Substitutions in a nanobody directed at a DUF982 domain

A tyrosine at the end of a helix, with glutamates and small hydrophobic residues nearby, marks the site considered here on the DUF982 domain-containing protein of Mesorhizobium alhagi. All structures and effects on binding are computed predictions, presumably sensible estimates, and none is measured.

Target sequence: MATLEDRPFDQGVCVHGLRAGDVCNISSAREAAEWLVYEWPAETKNSDKARDARQACLAALEGAGETEDARLAFRAAAKEAGIFIGDVDRVPARDMKRKR

Starting nanobody (VHH): QVQLVESGGGSVQAGGSLRLSCAASGYTSSIKIMGWFRQAPGKEREGVAALDTGSGSTYYADSVKGRFTVSLDNAKNTVYLQMNSLKPEDTALYYCAAAIFARYLSIDETRYFYWGQGTQVTVSA

The predicted pose of the binder on its target:
């Protein structure tokens, strides 16, 4: 049965959450999409960039779009929303007892 | 890709009933919430009802509570909106939508990733 599989980013995008002190390294298209849905500031939630980021993340999850395009769209939306902190160098995720 | 196709729209006099259907196809196992939205001419699109496809839990906008009922036929991947006691202000283009996250059951449209084309409902005074 076809399902949406997660797509890891090559470089994480660190962002603030809605609550003071909340910080998260967003490291995949699924994490980015979920953050856009549940943790996005109300002032920019309906912006074109937020919409584009949600669609780019969905396209990546469907295998129909590039994962880097989703990362860049999310990053741009996060900058617009004022929650972008910085890019995070990739932790070697595959060294962590990877079972794919 | 998920495809959503609405049907069942039409014209009815105030006080009447209509039943809308939304058939889902494609990656349907990824759908966690089905929602109904509507947009009247010149107005913003608004949430009407939502259903969690796993638990069967439902949520309704205050303007339709007690009049509208959302339900799911799992075997057909089809969600329904039963609309009773219709009023002229219910006139709108009705959209079916699907969300892939189920943290909260919600009628906030930004939580919905897949959208149908809409079906028109017209309620005459």
């Amino acid at each position: 049965m076809a399902t949406l599989e997660d797509r890891p980013f090559d470089q994480g995008v660190c962002v603030h959450g809605l609550r003071a002190g909340d910080v998260c390294n967003i490291s995949s298209a699924r994490e980015a999409a979920e953050w856009l849905v549940y943790e996005w500031p109300a002032e920019t939630k309906n912006s074109d960039k937020a919409r584009d980021a949600r669609q780019a993340c969905l396209a990546a999850l469907e295998g129909a779009g590039e994962t880097e395009d989703a990362r860049l769209a999310f990053r741009a939306a996060a900058k617009e929303a004022g929650i972008f902190i910085g890019d995070v160098d990739r932790v070697p995720a595959r060294d962590m007892k990877r079972k794919r | 890709q998920v495809q959503l196709v609405e049907s069942g729209g039409g014209s009815v006099q105030a006080g009447g009933s209509l039943r809308l259907s939304c058939a889902a196809s494609g990656y349907t196992s990824s759908i966690k919430i089905m929602g109904w939205f509507r947009q009247a001419p010149g107005k913003e699109r608004e949430g009407v009802a939502a259903l969690d496809t796993g638990s069967g839990s439902t949520y309704y906008a205050d303007s339709v509570k007690g009049r509208f009922t959302v339900s799911l036929d799992n075997a057909k991947n089809t969600v329904y909106l039963q609309m009773n006691s219709l009023k002229p202000e219910d006139t709108a283009l009705y959209y079916c939508a699907a969300a892939i996250f189920a943290r909260y059951l919600s009628i906030d449209e930004t939580r919905y990733f897949y959208w149908g084309q809409g079906t028109q409902v017209t309620v005459s005074a």

Numbering is sequential along each chain. Initially, the binder's CDR3 surrounds that tyrosine, target Tyr38, while CDR1 meets the target's N-terminus. Each candidate carries binder substitutions and is compared with the parent sequence, the best design up to that point.

The candidate p.Ser30Gly + p.Arg103Gln ranks far worse and cannot be placed reliably on the target. In the parent, Ser30 rests on target Leu4, while Arg103 lies against target Tyr38 and forms salt bridges with target Glu34 and Glu39. Losing that charge pairing is a plausible cause, although glycine may also loosen CDR1.

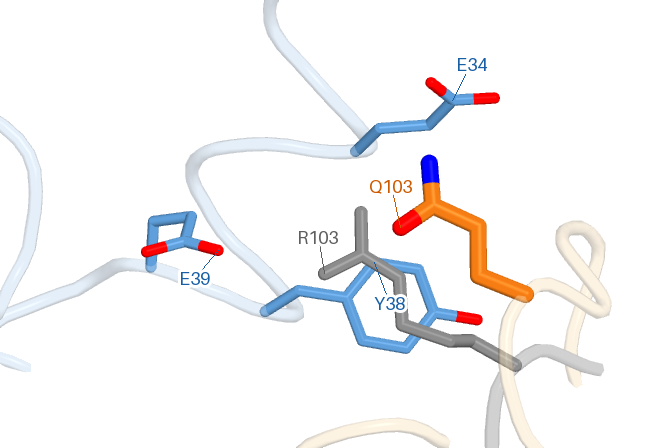
Binder p.Arg103Gln, with the old side chain gray, the new one orange, and target Glu34, Tyr38 and Glu39 blue. Here and below, any dashes link polar atoms that lie close in one sampled model; the text goes by what most predictions agree on, which may be fewer bonds.

With p.Ser29Asp + p.Ser106Gly, predicted binding is improved, and both substitutions are carried forward. Neither serine has a persistent partner; Asp29 in CDR1 only grazes target Met1, Ala2 and Thr3, and Gly106 in CDR3 gains no stable contact. The contacts do not explain the gain.

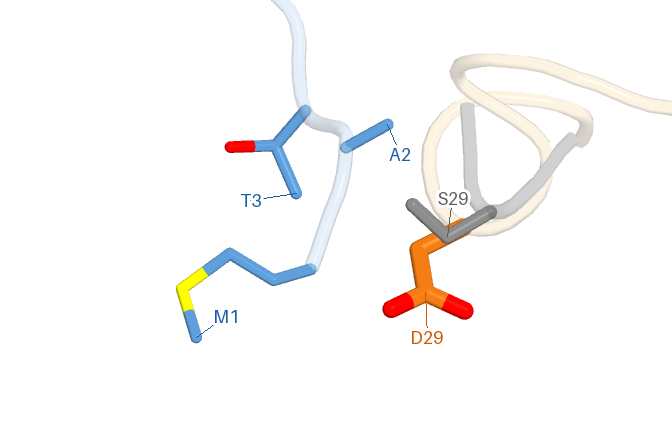
Binder p.Ser29Asp with target Met1, Ala2 and Thr3.

Combining p.Tyr27Asp + p.Ser30Phe + p.Tyr114Leu is computed to be strongly unfavorable, leaving no dependable pose. The parent's Tyr27 touches target Ala2, Leu4 and Glu62, its Ser30 hydrogen-bonds to the target Leu4 backbone, and its Tyr114 covers target Leu58 and hydrogen-bonds to Glu62. Lost aromatic packing and crowding at position 30 could each contribute.

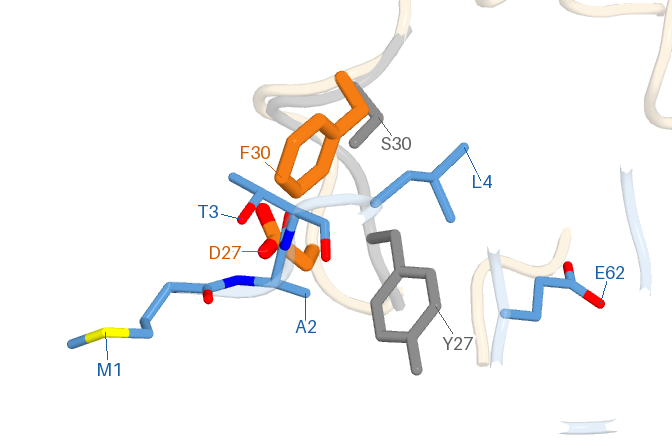
Binder p.Ser30Phe + p.Tyr27Asp laid onto the parent's pose, with target Ala2, Leu4 and Glu62.

The CDR3 pair p.Thr110Val + p.Arg111Met ranks better and joins the parent sequence. Val110 leans on target Arg54 as threonine does, and Met111 keeps the contact with target Val37 while giving up Tyr38. Nonpolar side chains may suit this patch, and removing a positive charge near target Arg54 may help.

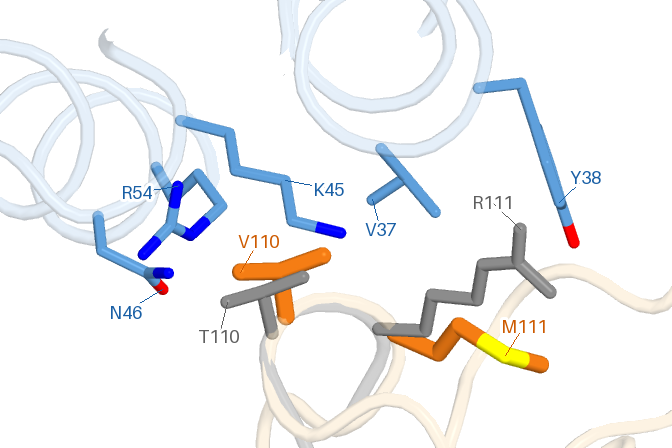
Binder p.Thr110Val + p.Arg111Met with target Val37, Tyr38 and Arg54.

Predicted binding is much weaker for p.Tyr104Pro + p.Val110Asp + p.Met111Tyr, whose placement is uncertain. The replaced residues sit against target Tyr38, Arg54 and Val37, respectively. Proline may distort CDR3, while a carboxylate and a bulky ring may fit poorly where valine and methionine lie.

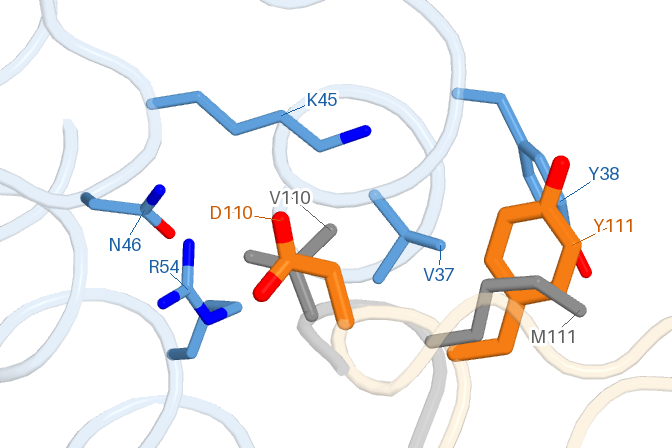
Binder p.Val110Asp + p.Met111Tyr with target Val37, Tyr38 and Arg54.

For p.Val110Glu + p.Phe113Trp, predicted binding is greatly reduced, and no trustworthy complex emerges. The parent's Phe113 nestles among target Ala33, Val37, Arg54 and Leu58, where tryptophan may be too large. Glu110 could in principle pair with target Arg54, but any such benefit fails to rescue the candidate.

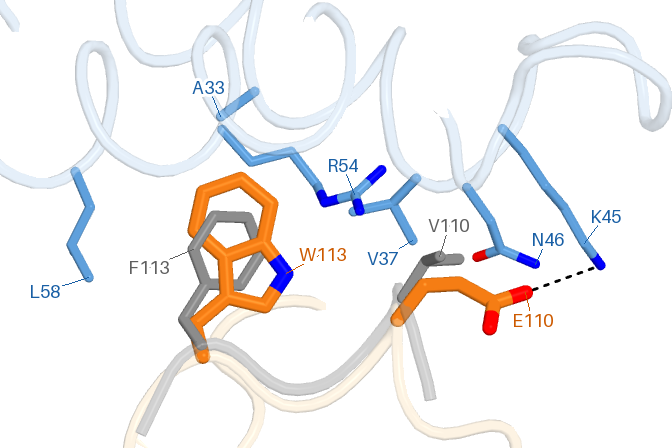
Binder p.Phe113Trp + p.Val110Glu with target Ala33, Val37, Arg54 and Leu58.

The candidate p.Tyr27Ser + p.Phe101Met + p.Tyr114Gln ranks far worse, with no well-defined pose. It removes the rings that meet target Ala2 and Leu4 (from position 27), target Arg30, Ala33, Glu34 and Tyr38 (from 101), and target Leu58 and Glu62 (from 114). The combined loss of packing is probably too great.

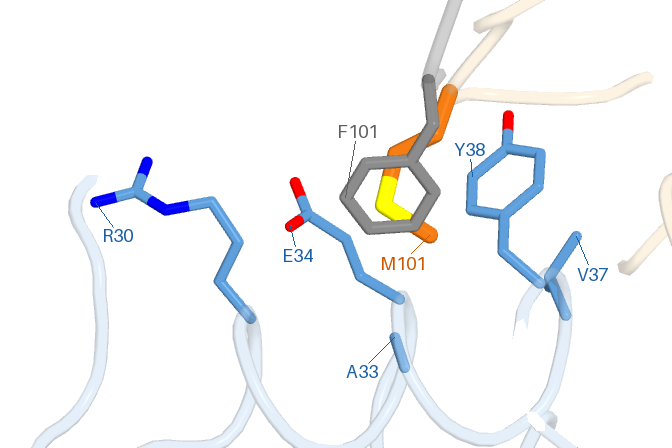
Binder p.Phe101Met with target Arg30, Ala33, Glu34 and Tyr38.

Introducing p.Ser30Thr + p.Phe101Tyr + p.Arg103Lys is computed to be strongly unfavorable. Tyr101 adds hydrogen bonds to the backbone of target Arg30 and Glu34, but Thr30 loses the bond to target Leu4, and Lys103 bridges to target Glu39 without Glu34. Binder Phe113 also leaves target Arg54. The new bonds apparently cannot offset these losses.

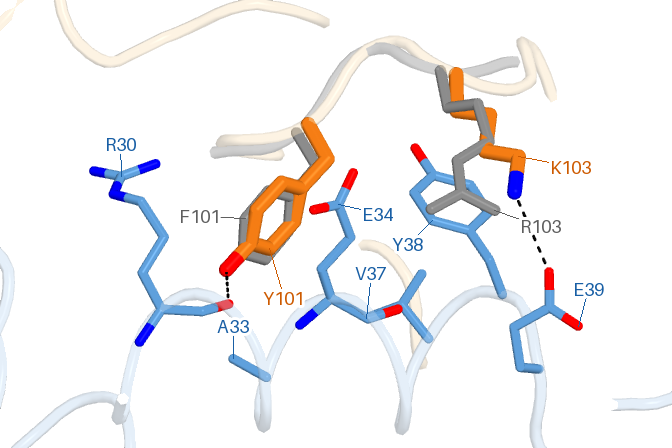
Binder p.Phe101Tyr + p.Arg103Lys with target Arg30, Glu34, Tyr38 and Glu39.

Predicted binding is reduced with p.Arg103Ala + p.Tyr104Phe. Both new residues still lie against target Tyr38, and Ala103 keeps its backbone hydrogen bond to it. The missing salt bridges to target Glu34 and Glu39 are the likeliest cost, despite new contacts from binder Gln1 and Phe101 to target Glu62 and Val37, respectively.

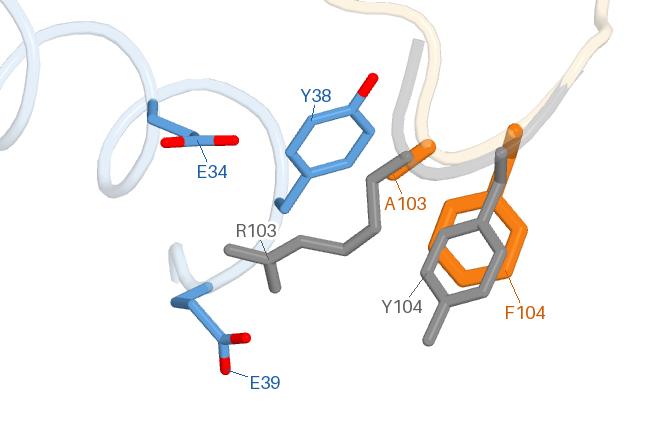
Binder p.Arg103Ala + p.Tyr104Phe with target Glu34, Tyr38 and Glu39.

The combination p.Asp29Ser + p.Tyr104Arg + p.Phe113Leu ranks worse. Ser29 remains peripheral, and Arg104 still meets target Tyr38. Leu113 retains target Arg54 and Leu58 but no longer reaches Ala33 or Val37, suggesting that it underfills the space between these helices.

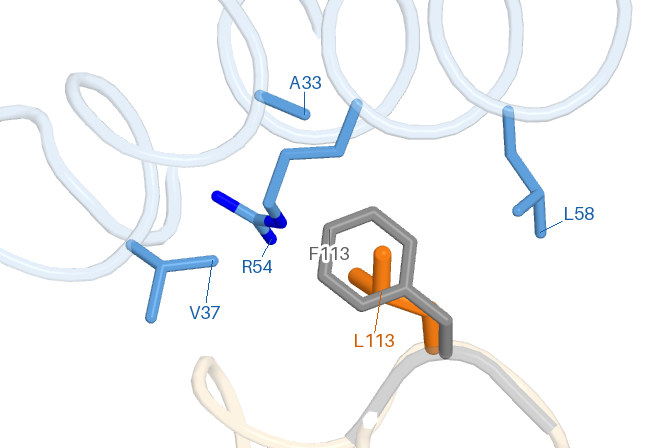
Binder p.Phe113Leu with target Ala33, Val37, Arg54 and Leu58.

With p.Tyr27Phe + p.Asp108Asn, predicted binding is essentially unchanged, and the parent sequence is retained. Phe27 keeps target Ala2 and Leu4 and adds Glu62, while Asn108 trades the salt bridge with target Lys45 for a glancing contact. The hydroxyl and the bridge both seem dispensable, unless opposing effects cancel.

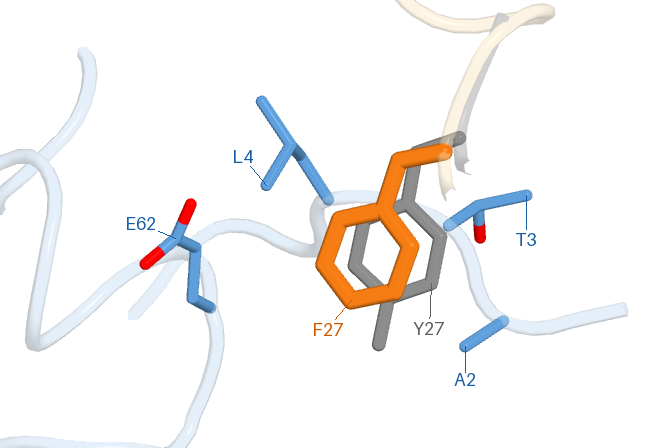
Binder p.Tyr27Phe with target Ala2, Leu4 and Glu62.

Predicted binding is much weaker for p.Asp29Ala + p.Arg103Asp + p.Tyr114Trp. Asp103 puts a negative charge beside target Glu34, probably turning attraction into repulsion, and binder Met111 and Phe113 lose target Val37 and Arg54, respectively. Ala29 stays marginal, while Trp114 keeps target Leu58 and the hydrogen bond to Glu62 and also reaches Leu4.

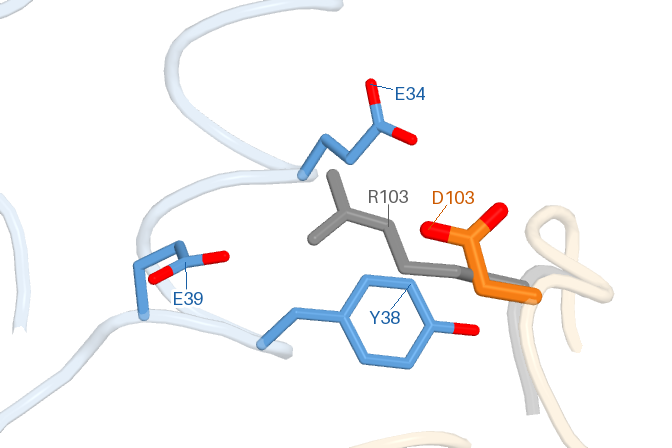
Binder p.Arg103Asp with target Glu34, Tyr38 and Glu39.

The pair p.Tyr27Arg + p.Asp108Leu ranks far worse. The binder shifts on the target, neither new residue finds a lasting partner, and binder Ser30 loses its hydrogen bond to target Leu4. Since the bridge to target Lys45 appears dispensable, replacing the ring beside target Ala2 and Leu4 with a charge is the likelier cause.

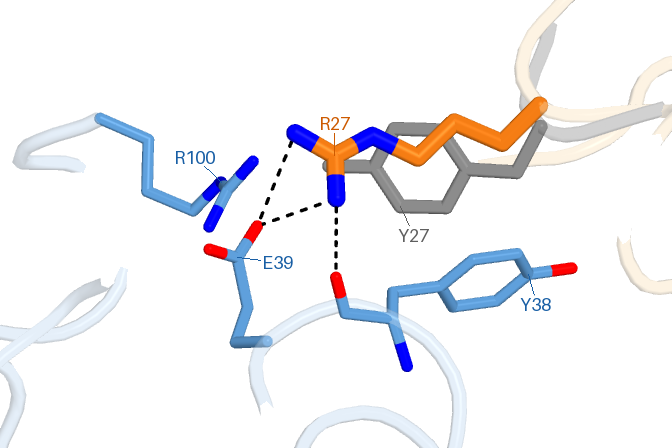
Binder p.Tyr27Arg, the parent laid onto the candidate's pose, with target Tyr38, Glu39 and Arg100.

Substituting p.Ser30Thr + p.Phe101Thr is computed to be highly unfavorable. Thr101 hydrogen-bonds to target Tyr38, as does the backbone of binder Ala102, but it falls short of target Arg30 and Ala33. Thr30 merely brushes target Leu4, which binder Ile100 also releases. Polar bonds seem a poor exchange for this packing.

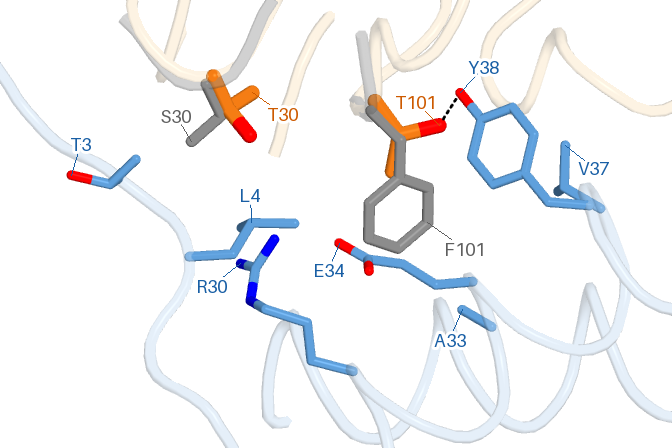
Binder p.Phe101Thr + p.Ser30Thr with target Leu4, Arg30, Ala33 and Tyr38.

For p.Phe101Leu + p.Tyr104Phe + p.Phe113Leu, predicted binding is sharply reduced and the pose is unresolved. The parent's phenylalanines share the target helix bearing Ala33, and leucines probably cover it less well. Phe104 meets target Tyr38 in an earlier candidate, making it a less likely cause.

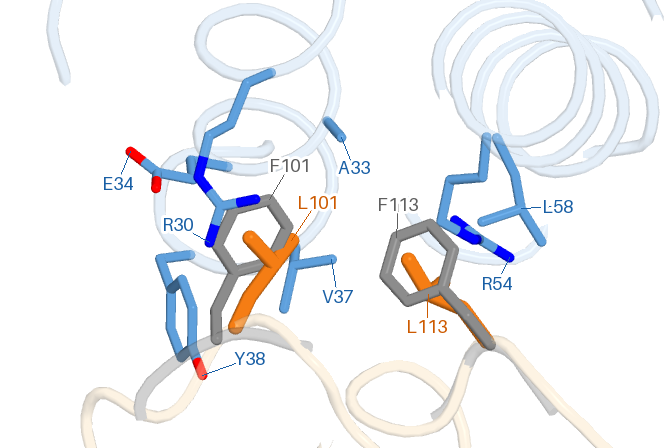
Binder p.Phe101Leu + p.Phe113Leu with target Ala33, Val37, Tyr38 and Leu58.

The candidate p.Tyr27Phe + p.Tyr114Asn ranks far worse. Asn114 scarcely reaches target Leu58 and lacks the hydrogen bond to Glu62. Phe27 touches target Leu4 and Glu62, while binder Ser30 loses its bond to the target backbone. Because Phe27 is tolerated alongside Asn108, the lost ring at 114 is the probable cause.

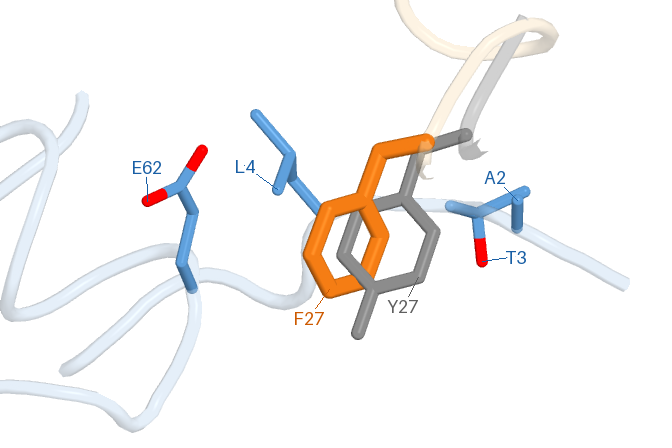
Binder p.Tyr27Phe with target Ala2, Thr3, Leu4 and Glu62.

Predicted binding is stronger with p.Ser30Val + p.Ala102Asp + p.Leu105Ile, and all three enter the parent sequence. Val30 rests on target Leu4 without serine's hydrogen bond, Asp102 skims target Tyr38 as alanine does, and Ile105 remains unengaged. Binder Phe101 gains target Val37, while binder Tyr27 leaves target Leu4. A better hydrophobic match at position 30 is plausible, but its effect is not isolated.

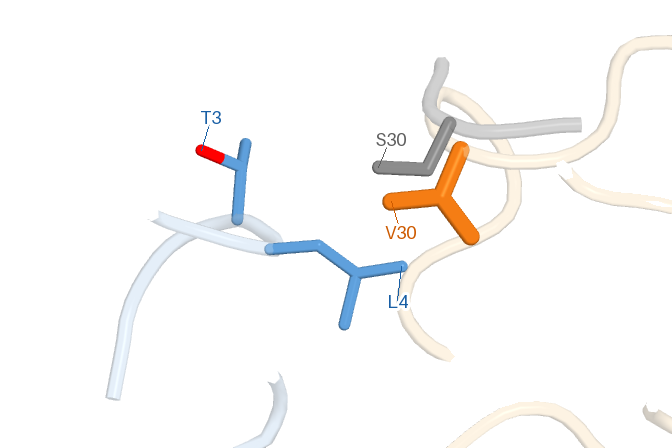
Binder p.Ser30Val with target Thr3 and Leu4.

The pair p.Asp102Ile + p.Arg103Trp is computed to be strongly unfavorable and yields no credible placement. The parent's Asp102 is only lightly in contact with target Tyr38, so the larger cost probably comes from tryptophan, which is bulky and cannot form salt bridges with target Glu34 and Glu39.

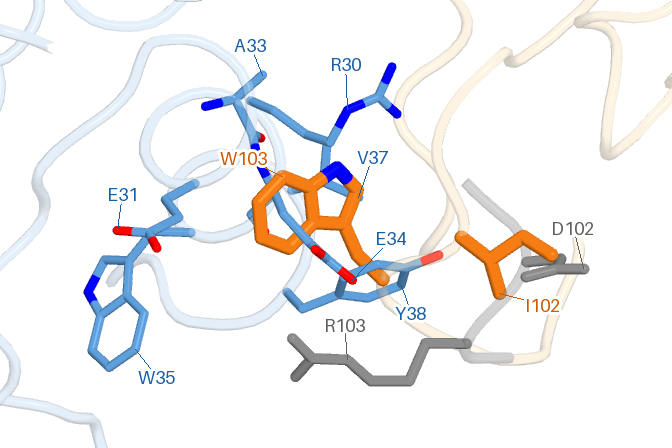
Binder p.Arg103Trp + p.Asp102Ile laid onto the parent's pose, with target Glu34, Val37 and Tyr38.

The best design overall carries p.Ser29Asp + p.Ser30Val + p.Ala102Asp + p.Leu105Ile + p.Ser106Gly + p.Thr110Val + p.Arg111Met. It ranks far better than the starting nanobody, and its interface is predicted with confidence.

Final sequence: QVQLVESGGGSVQAGGSLRLSCAASGYTDVIKIMGWFRQAPGKEREGVAALDTGSGSTYYADSVKGRFTVSLDNAKNTVYLQMNSLKPEDTALYYCAAAIFDRYIGIDEVMYFYWGQGTQVTVSA

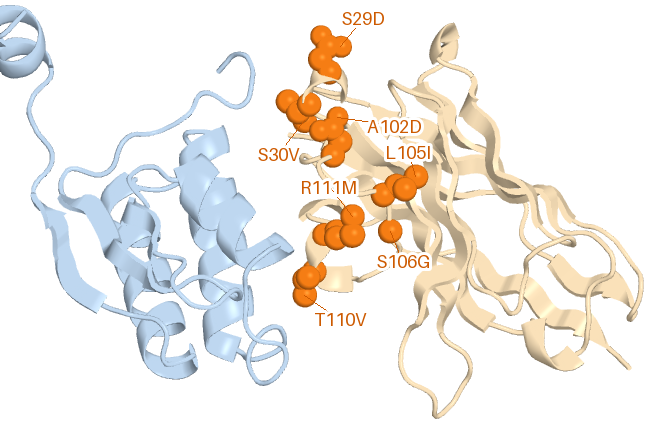
The whole final complex, target pale blue and binder pale orange, with side chains that differ from the start as orange spheres.

The predictions favor a binder built around an aromatic CDR3 and a well-placed positive charge. Phe101 covers the target helix from Arg30 to Tyr38, Phe113 fills the space between target Val37 and Leu58, Tyr114 meets target Leu58 and Glu62, and Arg103 bridges target Glu34 and Glu39. Around this core they favor an aromatic residue at binder position 27 and modest nonpolar side chains at 30, 110 and 111, facing target Leu4, Arg54 and Val37. The salt bridge from binder Asp108 appears less important.

They disfavor shrinking or enlarging the core phenylalanines, replacing Arg103 even with lysine, removing the rings at 27 or 114, and placing an acid at 110, and added hydrogen bonds do not appear to repay lost packing. Because every candidate combines substitutions, these preferences for individual positions remain inferences.